# Mutating a minibinder against a restriction endonuclease S subunit

A tryptophan on a strand near the start of the target chain marks this binding site, which extends across a neighbouring set of helices. The target is restriction endonuclease subunit S from Clostridiaceae, possibly a single domain of it, and the binder is a helical protein of 69 residues. All structures and changes in binding come from a computer model's assessment of predicted complexes, and none is measured.

Target sequence: MFGNIITNSYKWDTVKLKDICMLKSGGTPSRSKPEYFKGVIPWITTVALGKNLIDGNDAVEYITQDAVDNSATKLIPEGSLLFGMRVGVGKISVNSVPMCTNQDIMAITEIDTSKYNLIFLKKIIESYSEYFNNQKRGATIQGIKSETLKEIKIPIIETQLQTQFVEVVEQVDKLKFEMENSLE

Starting binder sequence: MREFEKRIVEVKANELQKMKKSINEKVLELFMFLLKRDLKEWFKENGYDDVTDEDVDEIMEEVRKRFNE

A model of the two together, with the target as the first chain:
């Protein structure tokens, strides 16, 4: 996408998402063991995703360490991007505390935050929503493959410019209410 | 352009003008890319099903034109 983008005056330098992070899929502990869901570790589904930051209060279920040890779910360190692969494809949040996820969420972890602003990455990945939706139409309605996410291109710009970009985008978001009122 | 399209241009251009002296050219181009996609999504979410890709392109050109004034 950004390799073929947009302004006639700019050919963006890019990096693939897979080259700046690690991708980890989630899972669901066995429901046949209700004690697995009587713990303190936040476990989320795509319902929690979309706003910039999420924490333990965004989870409706909390699992035990035994649940983590005996299932495919993984404890994802804080400062990761959590991305919806099936239901709610393209919804993204940053986790501000360690948490686990179900199988519909791909965790984008091990991001060097000295090089990448997490909200910048969130906004860039969100901009691929039409591309992700087109990939779904080429297959059954099962969501996107991890390879599709791995191969997207992230524009390379300096971190202070990433910060300025986030500020510009957030200024526009603040005015969404005003725009809706003026279009009555 | 229809009146609601003109209003969108006015709002977006005014916000960009407030930041004009500080916006880096790379940041502006990336923002304009995202603004276009955000507008397409907003029109769908708010029931403006008759807004075409060409209508959005016209909005974006006018926002850019006013920013450069």
């Amino acid at each position: 996408m950004f390799g073929n983008i947009i302004t006639n005056s700019y050919k963006w330098d890019t990096v693939k998402l897979k080259d700046i992070c690690m991708l980890k899929s989630g899972g669901t502990p066995s429901r046949s063991k209700p004690e697995y869901f009587k713990g303190v570790i936040p476990w989320i589904t795509t319902v929690a995703l979309g706003k910039n930051l999420i924490d333990g209060n965004d989870a409706v279920e909390y699992i035990t360490q035994d649940a983590v040890d005996n299932s495919a779910t993984k404890l994802i360190p804080e400062g990761s991007l959590l991305f919806g692969m099936r239901v709610g494809v393209g919804k993204i949040s940053v986790n501000s505390v360690p948490m686990c996820t179900n199988q519909d969420i791909m965790a984008i972890t091990e991001i060097d935050t000295s090089k990448y602003n997490l909200i910048f990455l969130k906004k860039i990945i969100e901009s691929y929503s039409e591309y992700f939706n087109n990939q779904k139409r080429g297959a059954t309605i099962q969501g996107i493959k991890s390879e599709t996410l791995k191969e997207i291109k992230i524009p390379i710009i300096e971190t202070q410019l990433q910060t300025q970009f986030v500020e510009v985008v957030e200024q526009v978001d603040k005015l969404k209410f005003e725009m809706e009122n003026s279009l009555e | 352009m229809r009146e609601f399209e003109k209003r969108i241009v006015e709002v977006k251009a005014n916000e960009l003008q407030k930041m004009k002296k500080s916006i880096n050219e790379k940041v502006l181009e990336l923002f304009m890319f995202l603004l276009k996609r955000d507008l397409k999504e907003w029109f769908k979410e708010n029931g403006y099903d008759d807004v075409t890709d060409e209508d959005v392109d016209e909005i974006m050109e006018e926002v850019r034109k006013r920013f450069n004034e």

The binder's first helix lies along the target helix bearing Gln164, Val168 and Gln171. After a short loop, its second helix runs from the target's Tyr10 and Trp12, past Phe165, to Glu180. Each trial mutates the best design so far and is compared with it.

## The second helix and its flanking loops

Trial 1 changes lysine 26 to methionine, and computed binding goes down. Early in the second helix, the binder's Lys26 rests against the target's Tyr10 and Trp12. With methionine, the complex cannot be modelled reliably. The position may need a polar tip, even beside aromatic rings.

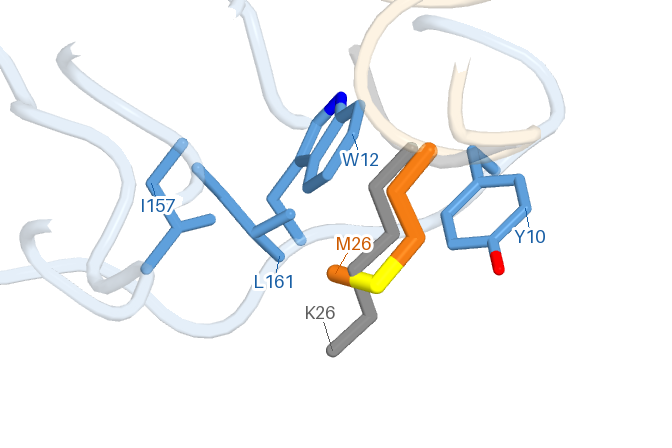
Lysine 26 to methionine near the target's Tyr10, Trp12, Ile157 and Leu161, with the old side chain gray, the new one orange and target residues blue. Only one of the repeated predictions is pictured each time, with dashes for its possible hydrogen bonds; a bond that most other predictions lack is treated as absent in the text.

Trial 2, tyrosine 48 to phenylalanine, is predicted to be harmless. This loop tyrosine only grazes the target's Leu183, and phenylalanine makes no lasting contact. The hydroxyl appears to matter little, and the mutation is not kept.

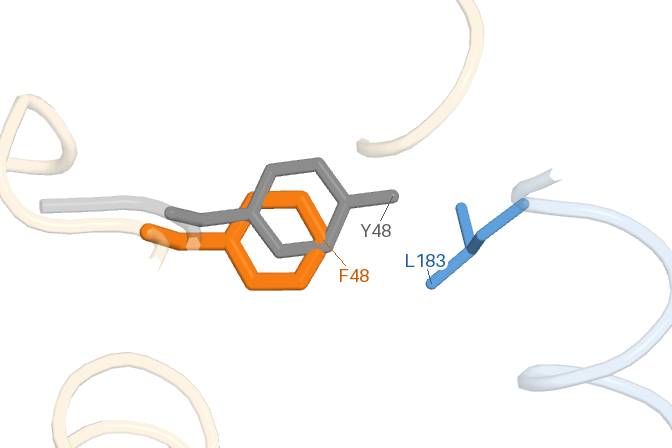
Tyrosine 48 to phenylalanine, with the target's Leu183.

In trial 3, asparagine 24 to valine comes out far behind in the prediction. The binder's Asn24, in the loop before the second helix, touches the target's Leu161 and forms a backbone hydrogen bond with Gln164. The valine variant has no dependable placement. Asparagine often caps the start of a helix, a role valine fills poorly.

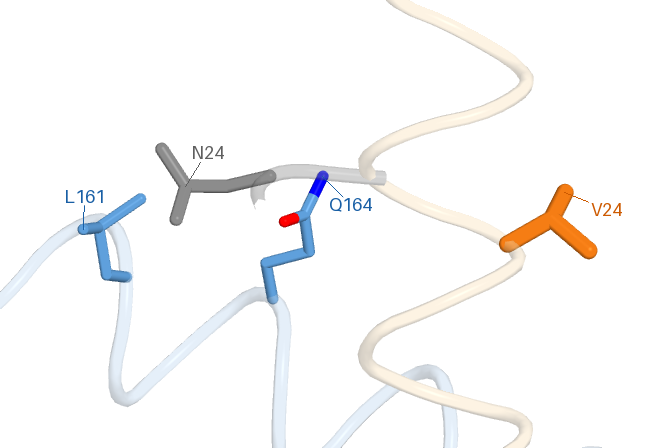
Asparagine 24 to valine, laid onto the earlier design's pose, with the target's Leu161 and Gln164.

Trial 4 changes the same asparagine 24 to methionine, and predicted affinity is much lower. The binding arrangement is again uncertain. Since both a branched and a flexible hydrophobic residue fare badly, asparagine's shaping of the loop probably matters more than extra grease against the target's Leu161.

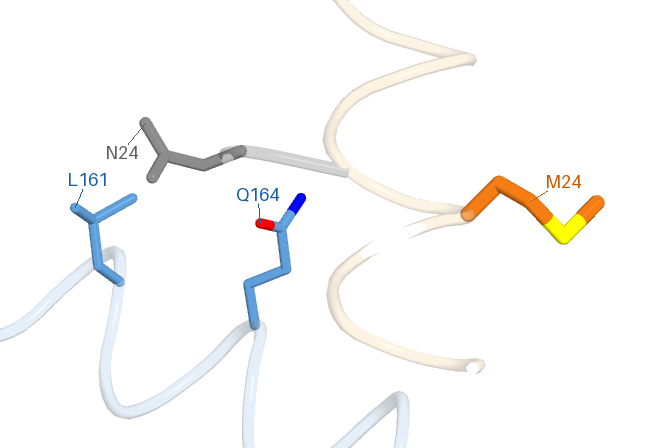
Asparagine 24 to methionine, laid onto the earlier design's pose, with the target's Leu161 and Gln164.

Valine 27 to isoleucine, in trial 5, is strongly disfavored by the calculation. The binder's Val27 fits against the target's Leu161, Gln164 and Phe165. Isoleucine adds just one carbon, yet the model finds no trustworthy complex, suggesting there is little spare room.

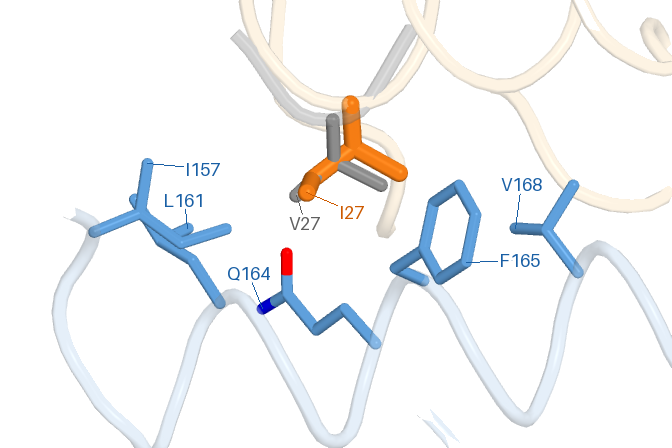
Valine 27 to isoleucine among the target's Ile157, Leu161, Gln164, Phe165 and Val168.

## The middle of the second helix

With leucine 34 to valine in trial 6, computed binding goes up sharply. Both side chains contact the target's Ser127 and Phe165, but the binder's Phe31 now also reaches Phe165. The shorter residue may let the helix settle more closely into the site. This variant becomes the best design so far.

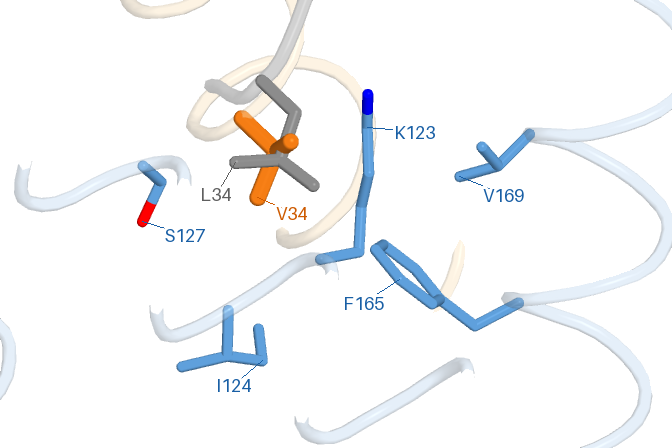
Leucine 34 to valine among the target's Lys123, Ile124, Ser127, Phe165 and Val169.

Trial 7 changes phenylalanine 31 to tyrosine and is predicted to be helpful. The ring stays against the target's Phe165, Val168, Val169 and Val172, while the new hydroxyl hydrogen-bonds to Asp173. Tyrosine seems to suit a hydrophobic patch with an acidic rim. Elsewhere, the binder's Glu25 gains contact with the target's Tyr10, and its Arg37 gains a hydrogen bond to Ser127. Tyr31 is carried forward.

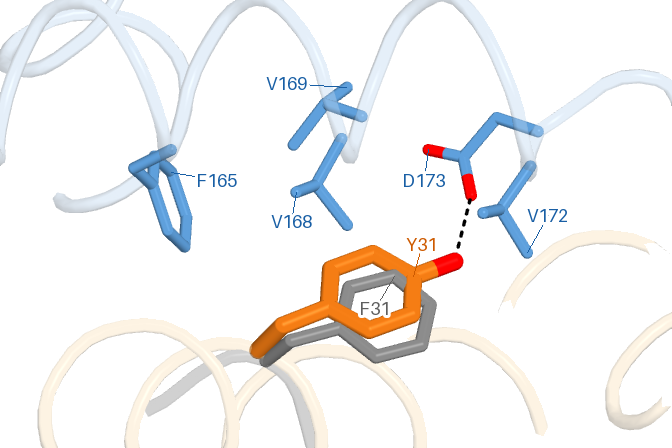
Phenylalanine 31 to tyrosine beside the target's Phe165, Val168, Val169, Val172 and Asp173.

## Along both contact helices

Methionine 19 to leucine, in trial 8, leaves predicted affinity about the same. Either residue on the first helix covers the target's Val168 and Gln171, so the two seem interchangeable. The binder's Arg37 loses its new bond to the target's Ser127 at no evident cost. Methionine stays for now.

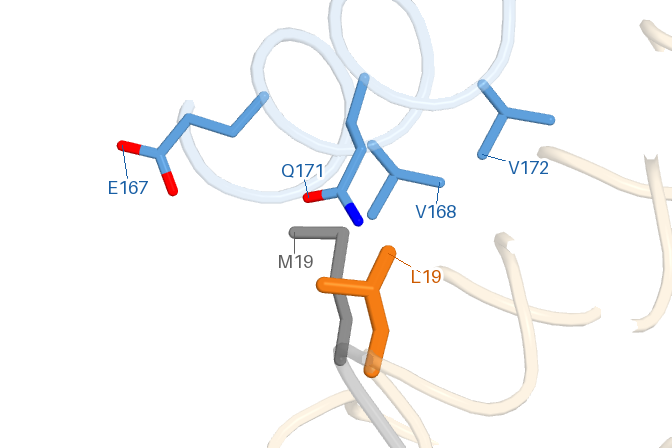
Methionine 19 to leucine near the target's Glu167, Val168, Gln171 and Val172.

Trial 9 changes glutamate 3 to asparagine, and the calculation shows no real preference. Neither residue, at the start of the first helix, holds on to the target. The binder's Glu25 loses contact with the target's Tyr10, and the mutation is set aside.

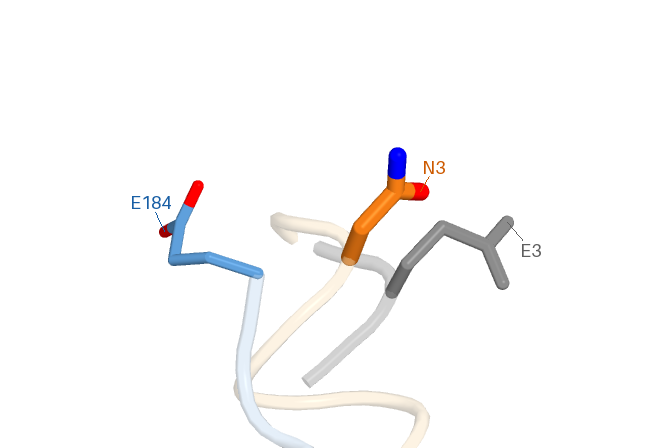
Glutamate 3 to asparagine, with the target's Glu184.

In trial 10, aspartate 38 to arginine comes out level in the prediction. The binder's Asp38 sits near the target's Asp173, so reversing its charge might be expected to relieve repulsion. However, arginine finds no stable partner, and the binder's Arg37 loses a hydrogen bond to the target's Ser127. Aspartate is retained.

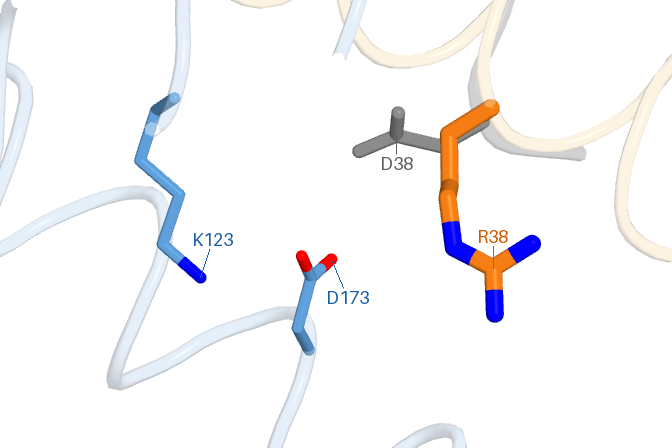
Aspartate 38 to arginine, with the target's Lys123 and Asp173.

Trial 11 combines methionine 19 to leucine, lysine 26 to glutamate and glutamate 41 to alanine, and comes out ahead in the prediction. The binder's Leu19 keeps methionine's contacts, while its Glu26 stays against the target's Tyr10 and Trp12 and adds a hydrogen bond to Trp12. Position 41 remains peripheral, brushing the target's Ser129 and Glu130 instead of Ser129 and Asn133.

The binder's Glu29 also reaches the target's Trp12, and its Arg37 gains Phe2 and Tyr128 while losing a hydrogen bond to Ser127. A carboxylate is a plausible partner for the tryptophan's ring NH, but Glu26 is not tested alone, so the gain belongs to the set. All three mutations enter the best design so far.

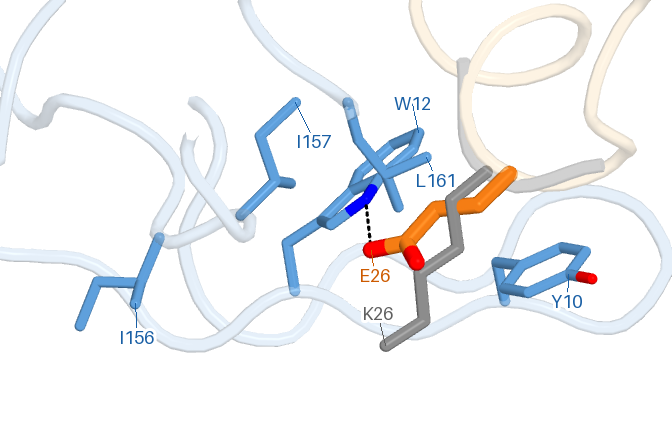
Lysine 26 to glutamate near the target's Tyr10, Trp12, Ile156, Ile157 and Leu161.

Glutamate 15 to glutamine, in trial 12, is predicted to be harmful. The binder's Glu15 hydrogen-bonds to the target's Gln171 and lies against Val172 and Leu175. Glutamine gives up Gln171 and Leu175 and bonds to the Val172 backbone instead. The binder's Lys12 loses its own bond to that backbone and its salt bridge with the target's Asp173, and its Leu16 leaves Val172. Gains along the second helix apparently do not offset this loosening of the first.

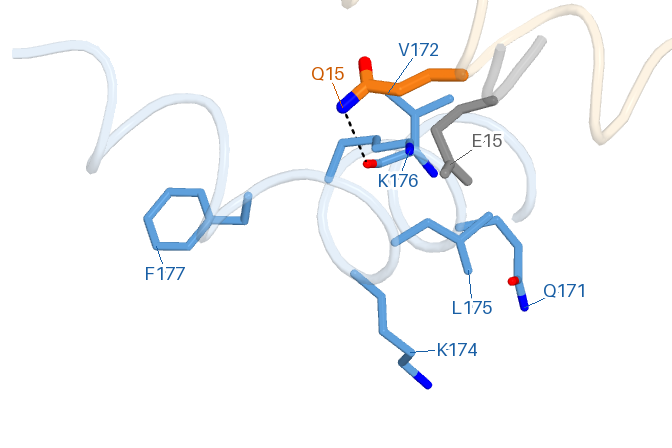
Glutamate 15 to glutamine near the target's Gln171, Val172, Lys174, Leu175, Lys176 and Phe177.

Trial 13 changes glutamate 25 to serine, with computed binding essentially unchanged. Serine keeps the contact with the target's Tyr10 and adds a hydrogen bond to it. The binder's Glu29 and Phe33 gain the target's Ser9 and Thr7, respectively, but its Leu30 and Arg37 lose Phe2. These shifts may cancel, and glutamate stays.

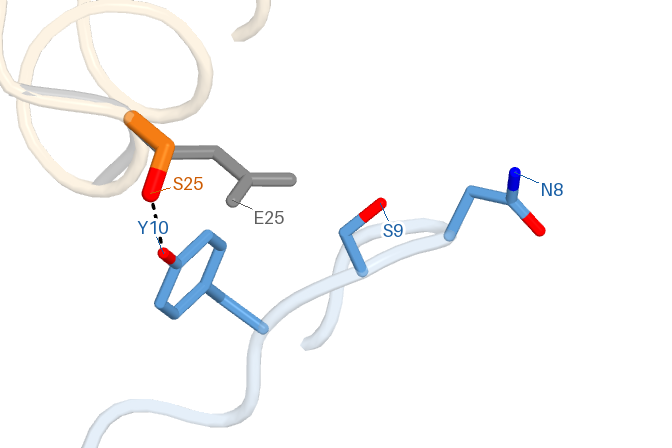
Glutamate 25 to serine beside the target's Asn8, Ser9 and Tyr10.

## The interface core and its edges

Trial 14 joins asparagine 24 to arginine, glutamate 45 to glycine and arginine 64 to lysine, and predicted affinity is far lower. The binder's Arg24 preserves asparagine's contacts with the target's Leu161 and Gln164. Position 45 loses its faint contact with the target's Ser129 and Asn133, as does position 64, on the third helix, with Asn8. The first helix also loses links to the target's Gln171, Val172 and Asp173. Replacing Asn24 is a likely contributor, given the earlier trials, though glycine could also weaken the second helix.

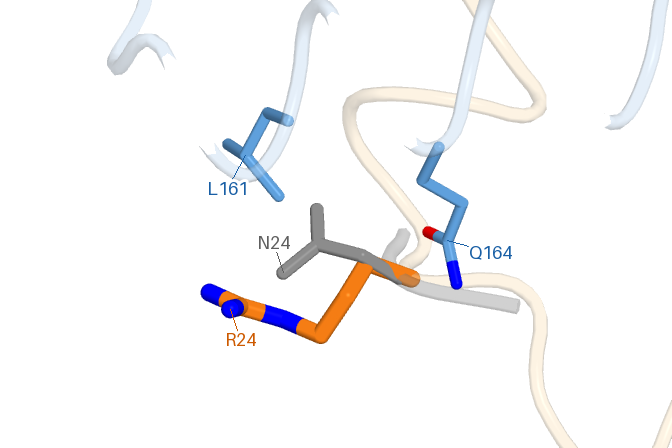
Asparagine 24 to arginine, with the target's Leu161 and Gln164.

In trial 15, isoleucine 8 to glutamate, leucine 19 to arginine and glutamate 26 to aspartate are together heavily disfavored by the calculation. Position 8 is by now clear of the target with either residue. The binder's Arg19 hydrogen-bonds to the target's Gln171 but leaves Val168, and its Glu15 loses the bond to Gln171. The shorter Asp26 only skims the target's Trp12, forfeiting the hydrogen bond and the Tyr10 contact. Lost hydrophobic cover and lost reach could both contribute.

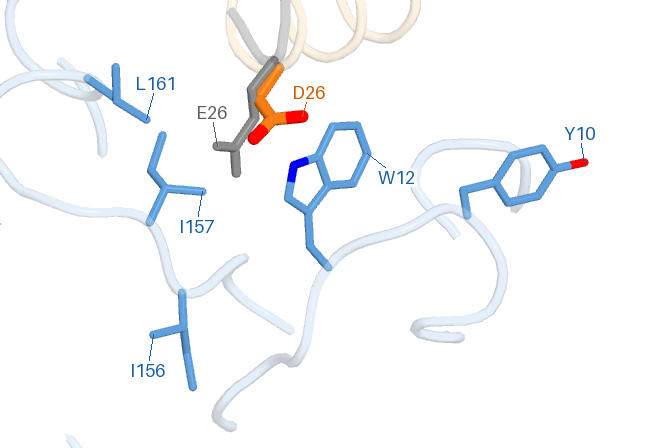
Glutamate 26 to aspartate near the target's Tyr10, Trp12, Ile156, Ile157 and Leu161.

Trial 16 changes lysine 18 to tyrosine, glutamate 25 to methionine and tyrosine 31 to aspartate, and computed binding drops steeply. No reliable complex emerges. Beforehand, the binder's Lys18 only grazes the target's Gln171, and its Glu25 rests against Tyr10. Asp31 is the likeliest culprit, though not isolated: it removes the ring from a hydrophobic patch and brings a negative charge toward the target's Asp173.

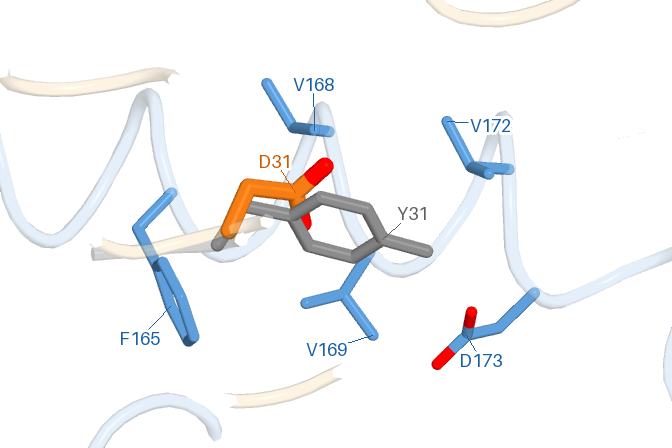
Tyrosine 31 to aspartate, laid onto the earlier design's pose, with the target's Phe165, Val168, Val169, Val172 and Asp173.

Tryptophan 42 to tyrosine, in trial 17, is predicted to be harmless. Late in the second helix, the binder's Trp42 touches and hydrogen-bonds to the target's Glu180. Tyrosine loses the bond but keeps the contact and adds Leu183, while the binder's Lys12 loses its bond to the target's Val172 backbone. Either ring seems adequate, and tryptophan remains.

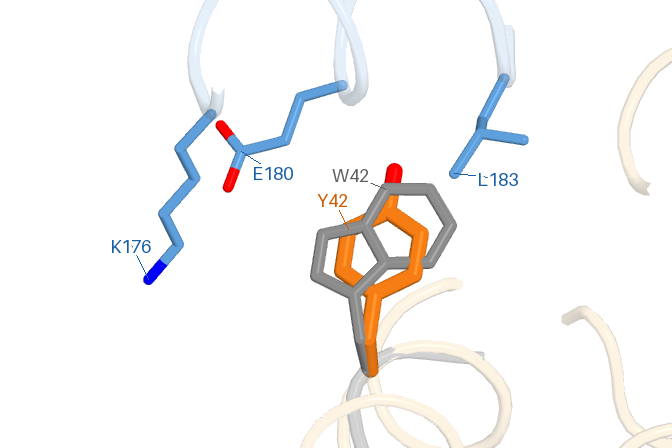
Tryptophan 42 to tyrosine near the target's Lys176, Glu180 and Leu183.

Trial 18 combines leucine 16 to histidine, isoleucine 23 to valine and valine 34 to phenylalanine, and comes out well behind in the prediction. The binder's His16 loses leucine's contact with the target's Val172, while its Val23 keeps Val168 and adds Gln164. Phe34 adds the target's Phe2 and Ile124 to valine's contacts with Lys123, Ser127 and Phe165, yet the first helix loses polar links to Gln171, Val172 and Asp173. The bulky ring may wedge the binder outward, consistent with valine outperforming leucine, but the mutations' effects cannot be separated.

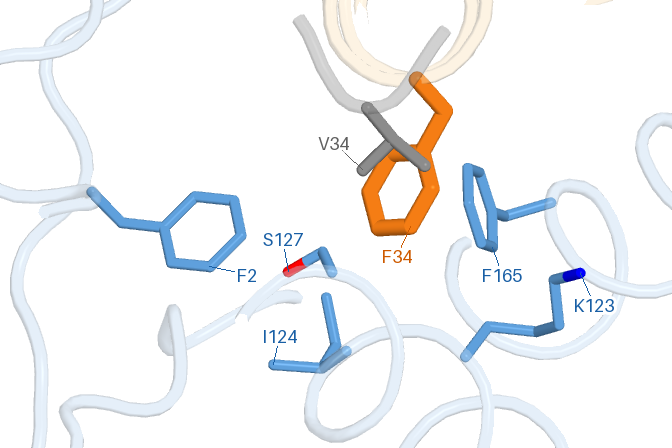
Valine 34 to phenylalanine among the target's Phe2, Lys123, Ile124, Ser127 and Phe165.

## The interface as a whole

The best design overall comes from trial 11 and carries Leu19, Glu26, Tyr31, Val34 and Ala41. Its predicted binding is far better than that of the starting design, and its interface is modelled with confidence.

Final binder sequence: MREFEKRIVEVKANELQKLKKSINEEVLELYMFVLKRDLKAWFKENGYDDVTDEDVDEIMEEVRKRFNE

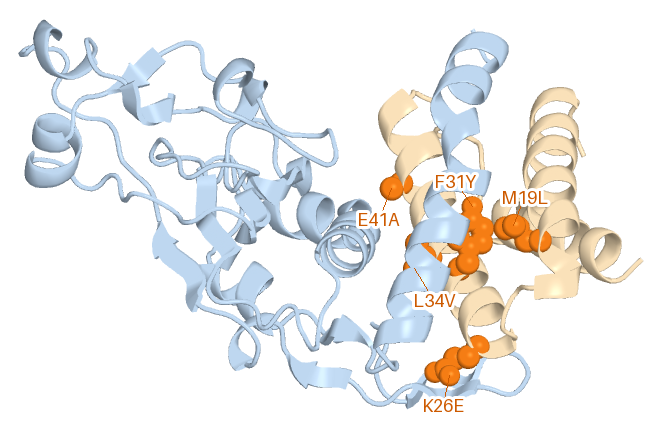
The final complex, with the target pale blue, the binder pale orange and side chains that differ from the start as orange spheres.

The predictions favor a closely fitted hydrophobic core around the target's Phe165. On the binder, this means compact valines at 27 and 34 and a tyrosine at 31 that also reaches the target's Asp173. The binder's Leu30 and Phe33, never mutated here, extend this core toward the target's Phe2 and Trp12.

Around the core, the predictions favor the binder's Asn24 in the loop and Glu15 opposite the target's Gln171. Glutamate at 26, long enough to bond to the target's Trp12, is supported only in combination. Position 19 accepts leucine or methionine, and position 42 tryptophan or tyrosine, while the single mutations at 3, 25, 38 and 48 make little computed difference.

The calculations argue against extra bulk at 27 or 34, replacing Asn24, methionine at 26 and glutamine at 15. With less certainty, because these come from combined mutations, they also disfavor charged residues at 19 or 31 and a shorter acid at 26.